Mutating a minibinder against a bacterial ABM domain protein

The target was a bacterial protein containing an ABM domain. Its binding site combined a helical surface with neighboring strands and loops.

Target sequence: MFVVLYRWSLIHGAEESFVSAWQEVTKYFLDNFDSLGSRLHKGDDGIWYAYAQWKSAEQRNFAAENSPDLEDVFKQMRNATKERYSEIVLDIHSDLLKRGNLD

Starting binder, 74 residues: QSEAERAAEAAVARARRLLRAKRRRRQQRQQQQGQQLTEEEQEEQDENFLFRVFSFGGGHSQAFIERQVRALLQ

The two are predicted to dock like this:
Amino acid sequence: MFVVLYRWSLIHGAEESFVSAWQEVTKYFLDNFDSLGSRLHKGDDGIWYAYAQWKSAEQRNFAAENSPDLEDVFKQMRNATKERYSEIVLDIHSDLLKRGNLD
Amino acid sequence: QSEAERAAEAAVARARRLLRAKRRRRQQRQQQQGQQLTEEEQEEQDENFLFRVFSFGGGHSQAFIERQVRALLQ
């Protein structure tokens, strides 16, 4: 399992544009590349965080490399982004989340 | 040379290798289909590809990505 935290600060007023593009990318990865899903968060520090899970880092990299259909959507995300910070790779040490809570 | 510098150099080397492979496959498709992209269209495809590779492949800042993409496309 590959777990990663993505982090961005967004251009003021571009939040809806970023979220729309992020949703489209994430749905595409779920539908076409066996992504294990992701959740986007607005932090109270003003930074936006996406927690994402993949079967492996190689699978995540393959999806990114083989998604030309998403070109315009990635541009939309990029254009809405003020700063992209380095990703943080996470190792699940304990998992006590309730899985049905958001259903 | 620091560990961060080695990782950055490895990421750039990987991106360059992937770009060369992408260009080779694009050239083969254009020869098989008999259609050619303009130089501007090819550069745009390569720019977008590199942004995808760096954005999802190694924890790099926006400034680093922009700088490396520009250098790789020269």
């Amino acid at each position: 399992m590959f777990v990663v935290l993505y982090r961005w600060s967004l251009i003021h007023g571009a939040e809806e544009s970023f979220v729309s593009a992020w949703q489209e990318v994430t749905k595409y990865f779920l539908d076409n590349f066996d992504s294990l899903g992701s959740r986007l968060h607005k932090g109270d520090d003003g930074i936006w965080y996406a927690y994402a899970q993949w079967k492996s880092a190689e699978q995540r990299n393959f999806a990114a490399e083989n998604s030309p259909d998403l070109e315009d959507v990635f541009k939309q995300m990029r254009n809405a982004t003020k700063e992209r910070y380095s990703e943080i790779v996470l190792d699940i040490h304990s998992d006590l989340l309730k899985r049905g809570n958001l259903d | 040379q620091s560990e961060a510098e080695r990782a950055a150099e490895a990421a750039v080397a990987r991106a360059r290798r992937l770009l060369r492979a992408k260009r080779r496959r694009r050239q083969q498709r254009q020869q098989q289909q008999g259609q050619q992209l303009t130089e501007e269209e090819q550069e745009e495809q390569d720019e977008n590809f590199l942004f995808r590779v760096f954005s999802f492949g190694g924890g790099h800042s926006q400034a680093f990505i922009e700088r490396q993409v520009r250098a790789l496309l020269q």

All structures and binding changes described here were computed, not measured. Each mutant was made from the best design so far, the current lead, and compared with it.

The first mutant had serine in place of Arg52, in the binder's second helix, and methionine in place of loop residue Gly57. The predicted binding verdict was unfavorable. Arg52 had hydrogen-bonded to the backbone of target Ala64 and rested against Phe74, whereas Gly57 only grazed the target. The mutant could not be placed reliably, and either change could have been responsible.

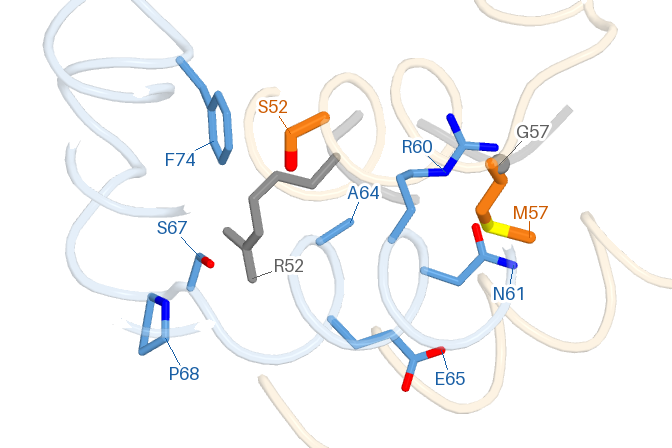
Serine at 52 and methionine at 57 near target Asn61, Ala64 and Phe74, with old side chains gray, new ones orange and target residues blue. Each close-up shows one of several predicted models, with close polar atoms joined by dashes; the text counts only contacts that most of the models share.

The variant with tryptophan in place of Phe51, in the second helix, seemed in the model to bind more strongly than the current lead. Phenylalanine had lain against target Arg78, and the larger ring reached Met77 as well, probably covering more nonpolar surface. Binder Phe56 also gained contact with Met77. Trp51 was carried forward.

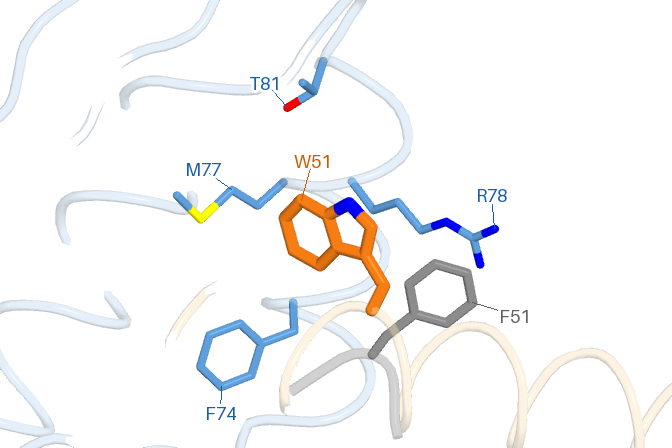
Tryptophan in place of Phe51, with target Phe74, Met77 and Arg78.

With aspartate introduced in place of Ser55, in the same helix, predicted affinity fell. Serine had sat against target Arg84 and hydrogen-bonded to it through the backbone. Aspartate might have paired with that arginine, but no dependable pose emerged, perhaps because the spot was too enclosed for a charged group.

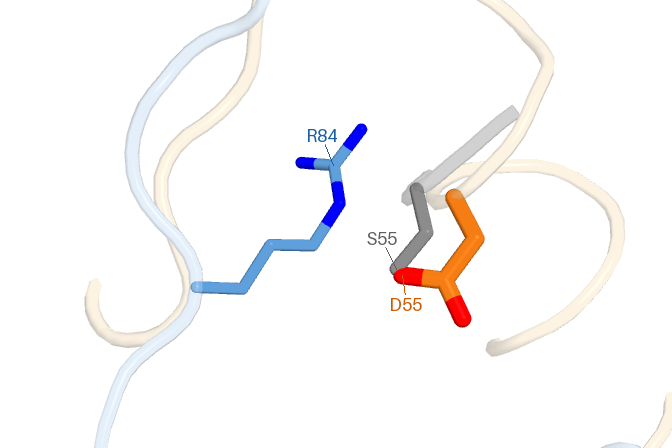
Aspartate in place of Ser55, beside target Arg84.

After glutamate was put in place of Asn48, also in the second helix, the binder was expected to bind about as before. Asparagine had touched target Lys75 and hydrogen-bonded to Arg78. Glutamate instead lay against target Glu71, like charge beside like, while a new backbone hydrogen bond from binder Gly57 to target Arg60 may have compensated. Asn48 stayed.

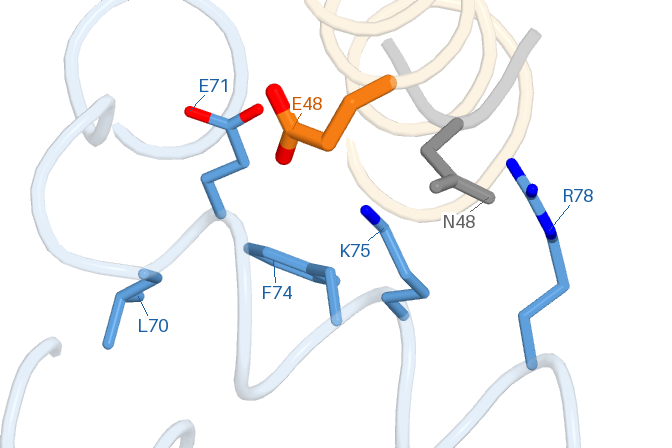
Glutamate in place of Asn48, among target Glu71, Lys75 and Arg78.

For arginine in place of Ser61, in the loop before the third helix, the computed verdict was unfavorable. Serine had nestled against target Ser86, but arginine found no lasting partner. Contacts shifted along the second helix, and binder Ser55 lost its backbone hydrogen bond to target Arg84.

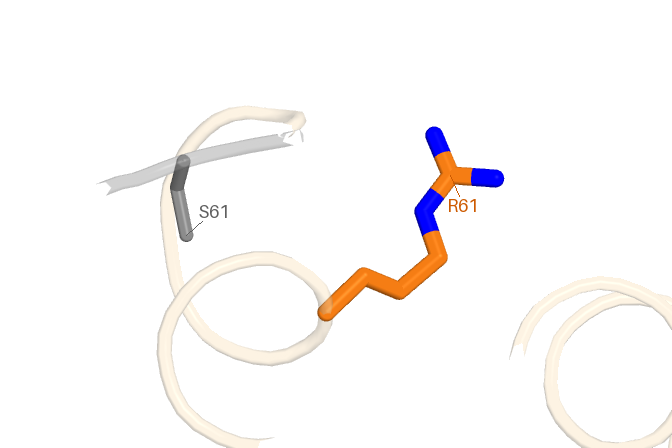
Arginine in place of Ser61, with the old binder laid onto the new pose and no target residue near enough to draw.

A mutant with methionine in place of Leu18, in the first helix, and arginine in place of Phe56, in the second, appeared in the model to bind far less strongly. Leu18 had leaned on target Glu65, and Phe56 had sat among Tyr6, Phe74 and Met77. No reliable pose remained. Burying a charge in that hydrophobic pocket was a plausible cause, though neither change was tested alone.

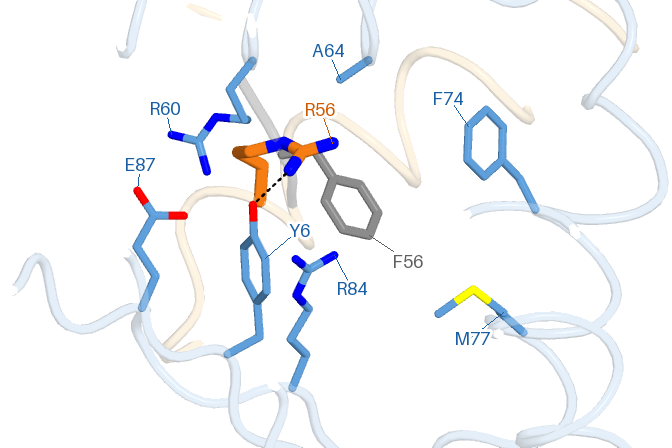
Arginine in place of Phe56, with target Tyr6, Arg60, Phe74 and Met77.

With valine in place of Ser61, in the loop, modelled affinity dropped. Serine's contact with target Ser86 gave way to an uncertain pose. Since arginine had also scored poorly, this turn may have needed a small polar residue.

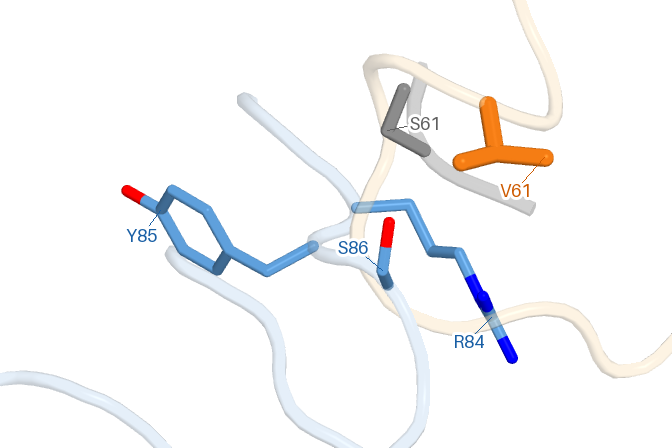
Valine in place of Ser61, laid onto the earlier design's pose near target Arg84, Tyr85 and Ser86.

After isoleucine went in place of Trp51, in the second helix, and proline in place of loop residue Gly57, the binder was predicted to bind far more loosely. Tryptophan had covered target Met77 and Arg78, and glycine had formed a backbone hydrogen bond with Asn61. The mutant had no trustworthy placement. Isoleucine offers less surface and proline restricts the backbone, so either could have hurt.

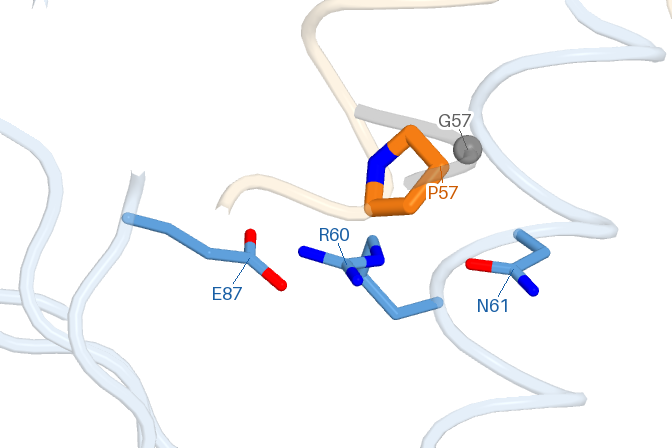
Proline in place of Gly57, laid onto the earlier design's pose near target Arg60, Asn61 and Glu87.

Looking at leucine in place of Phe56, in the second helix, the predicted verdict was favorable. The ring had contacted target Tyr6, Phe74 and Met77, whereas leucine settled against Val25, Phe29, Ala64 and Phe74. The smaller hydrophobic side chain apparently fitted the pocket better, and binder Arg52 gained a salt bridge to target Glu71. Leu56 was kept.

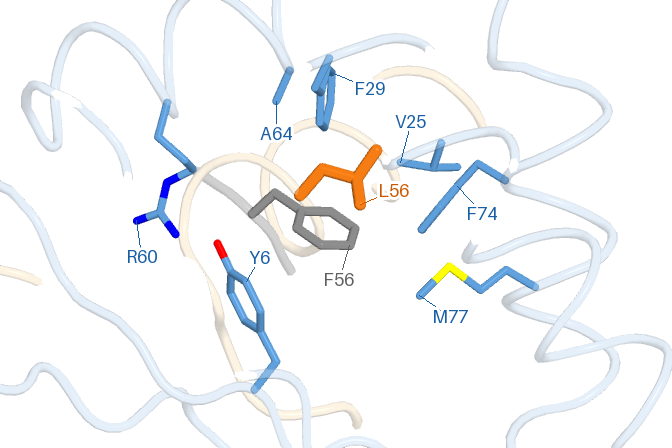
Leucine in place of Phe56, among target Val25, Phe29, Ala64 and Phe74.

The variant with methionine in place of Arg52, a helical turn away, seemed by computation to bind more strongly than the current lead. Arginine had bonded to target Glu71 and the Ala64 backbone while touching Ser67 and Phe74. Methionine lay against Leu70, Glu71 and Phe74, suggesting that nonpolar reach mattered more here than charge. Binder Lys22 took over the salt bridge to Glu71, and Met52 joined the lead.

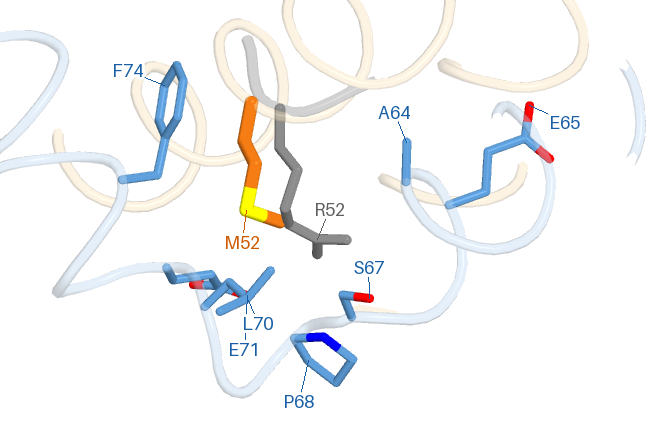
Methionine in place of Arg52, with target Leu70, Glu71 and Phe74.

With aspartate in place of Asn48, in the second helix, and phenylalanine in place of loop residue His60, predicted affinity fell sharply. Aspartate traded a hydrogen bond to the target's Glu71 backbone for salt bridges to Lys75 and Arg78, and phenylalanine kept histidine's backbone bond to Arg84. Binder Trp51, however, lost contact with target Phe74, and Ser55 its packing on Arg84. The new charge pairs evidently did not offset the costs, which could not be assigned to either change.

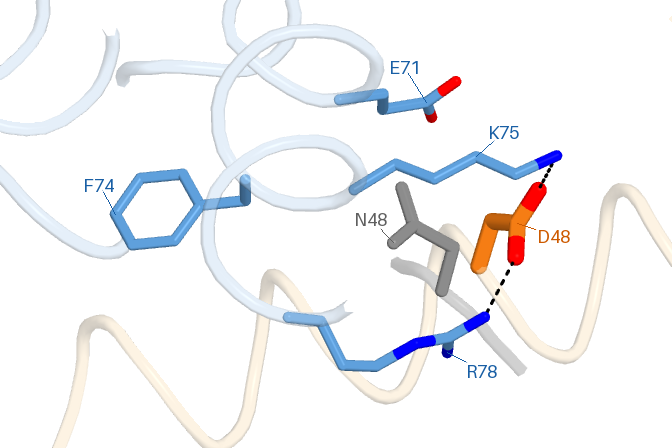
Aspartate in place of Asn48, near target Glu71, Lys75 and Arg78.

After arginine was tried in place of Ser61 on this newer lead, the binder was expected to bind much more loosely. The loop again lost its contact with target Ser86, and arginine held on to nothing. Binder Ser55 no longer packed on target Arg84, and Gly59 lost its backbone bond to Glu87, suggesting that the long side chain disturbed the surrounding loop.

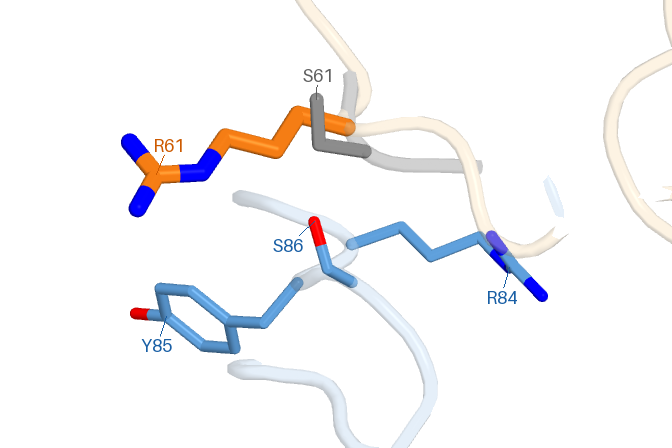
Arginine in place of Ser61, near target Arg84, Tyr85 and Ser86.

For glutamine in place of Glu47, in the second helix, with leucine in place of Ile65, in the third, the computed verdict was strongly unfavorable. Glutamate had formed a salt bridge with target Arg78, which neutral glutamine scarcely reached. Residue 65 only brushed target Arg84 in either form, and binder Ser61 left target Ser86. The lost charge pair was the likelier cause, though it was not isolated.

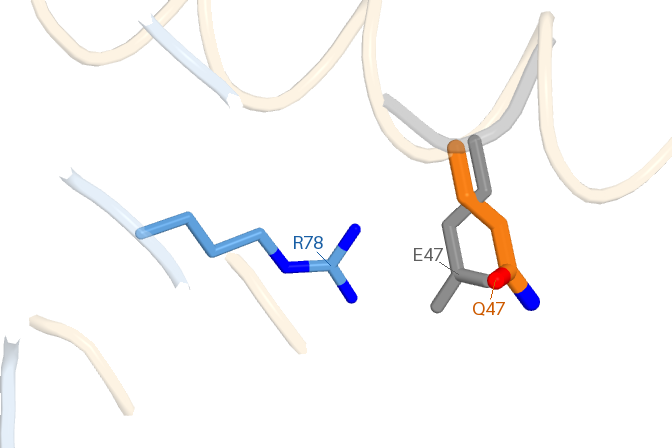
Glutamine in place of Glu47, beside target Arg78.

The variant with glutamine in place of Gly59, in the loop, appeared in the model to bind far less strongly. Glycine had made a backbone-to-backbone hydrogen bond with target Glu87, and the mutant yielded no credible pose. The loop probably needed glycine's flexibility or had no room for a side chain.

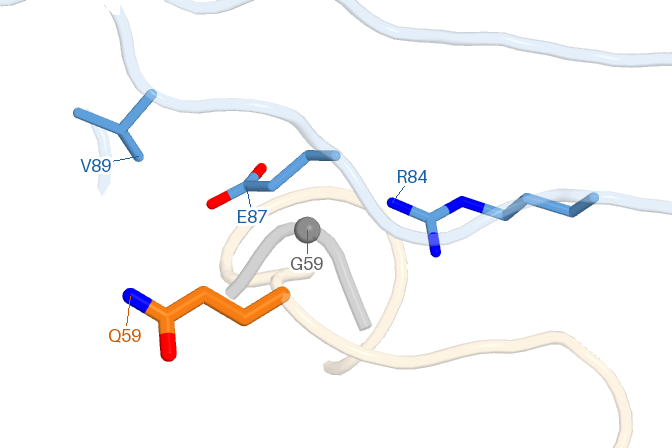
Glutamine in place of Gly59, near target Arg84, Glu87 and Val89.

With glutamine in place of Glu43 and methionine in place of Phe49, both in the second helix, predicted affinity rose. Residue 43 had no consistent target contact before or after, and methionine lay against target Glu71 as phenylalanine had. Binder Arg14 gained packing on target Glu65, and Leu56 on Val25, but the contacts did not clearly explain the gain. Both changes were retained.

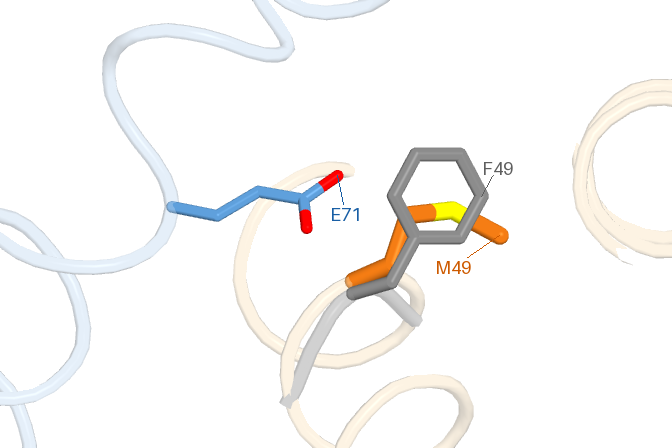
Methionine in place of Phe49, beside target Glu71.

After aspartate was put in place of Glu47, in the second helix, and asparagine in place of Gln62, in the third, the binder was predicted to bind tighter. Aspartate preserved the salt bridge to target Arg78. Asparagine gave up glutamine's packing on target Glu83 and Arg84, but still bonded to the Arg84 backbone and now to its side chain too. Binder Val53 gained contact with target Glu65, while Ser55 and Gly59 lost backbone bonds. The shorter side chains may have seated the binder better, and both were carried forward without separate credit.

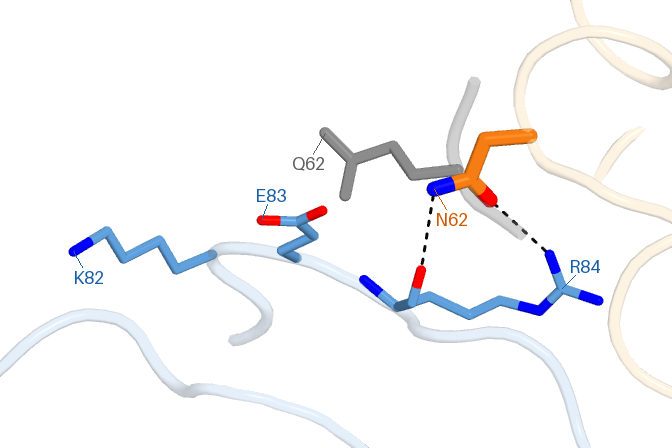
Asparagine in place of Gln62, with target Lys82, Glu83 and Arg84.

Looking at serine in place of Met52, in the second helix, the predicted verdict was strongly unfavorable. Methionine had spanned target Leu70, Glu71 and Phe74, and without it the binder could not be placed with confidence. Serine was presumably too short to cover a patch that both arginine and methionine had reached.

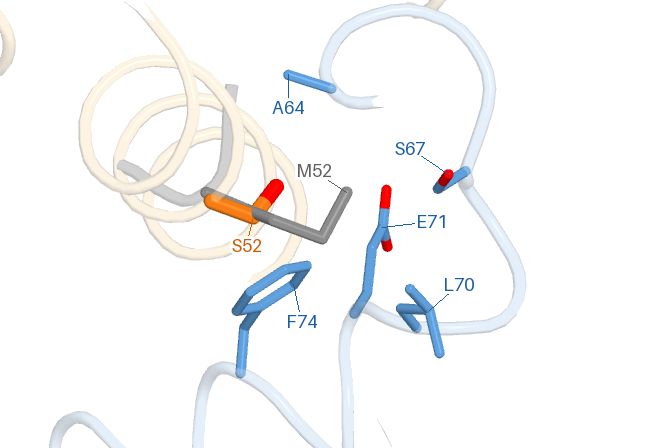
Serine in place of Met52, near target Leu70, Glu71 and Phe74.

The best design overall carried Gln43, Asp47, Met49, Trp51, Met52, Leu56 and Asn62. It was predicted to bind far better than the starting binder, with a confidently modelled interface.

Final sequence: QSEAERAAEAAVARARRLLRAKRRRRQQRQQQQGQQLTEEEQQEQDDNMLWMVFSLGGGHSNAFIERQVRALLQ

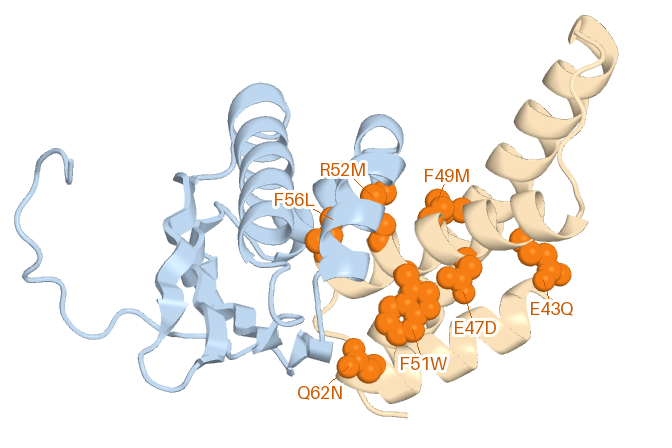
The final complex, with the target pale blue, the binder pale orange and the side chains that differ from the start as orange spheres.

The predictions favored a hydrophobic face on the binder's second helix, centered on target Phe74. That meant a large aromatic at 51 against target Arg78, a long nonpolar side chain at 52 reaching Leu70, and leucine at 56 in the pocket by Phe29 and Ala64. Around this core, they favored an acid at binder position 47 for target Arg78 and an amide at 62 for Arg84, while binder Arg14 and Lys22 paired with target Glu65 and Glu71. Serine at 55 and 61 and glycine at 59 were best left alone.

The predictions argued against a short side chain at 52, aspartate at 55, and larger residues at 59 or 61. Arginine at 56, aspartate at 48, isoleucine at 51, glutamine at 47 and replacements for Gly57 also looked risky, although each was seen only alongside another change.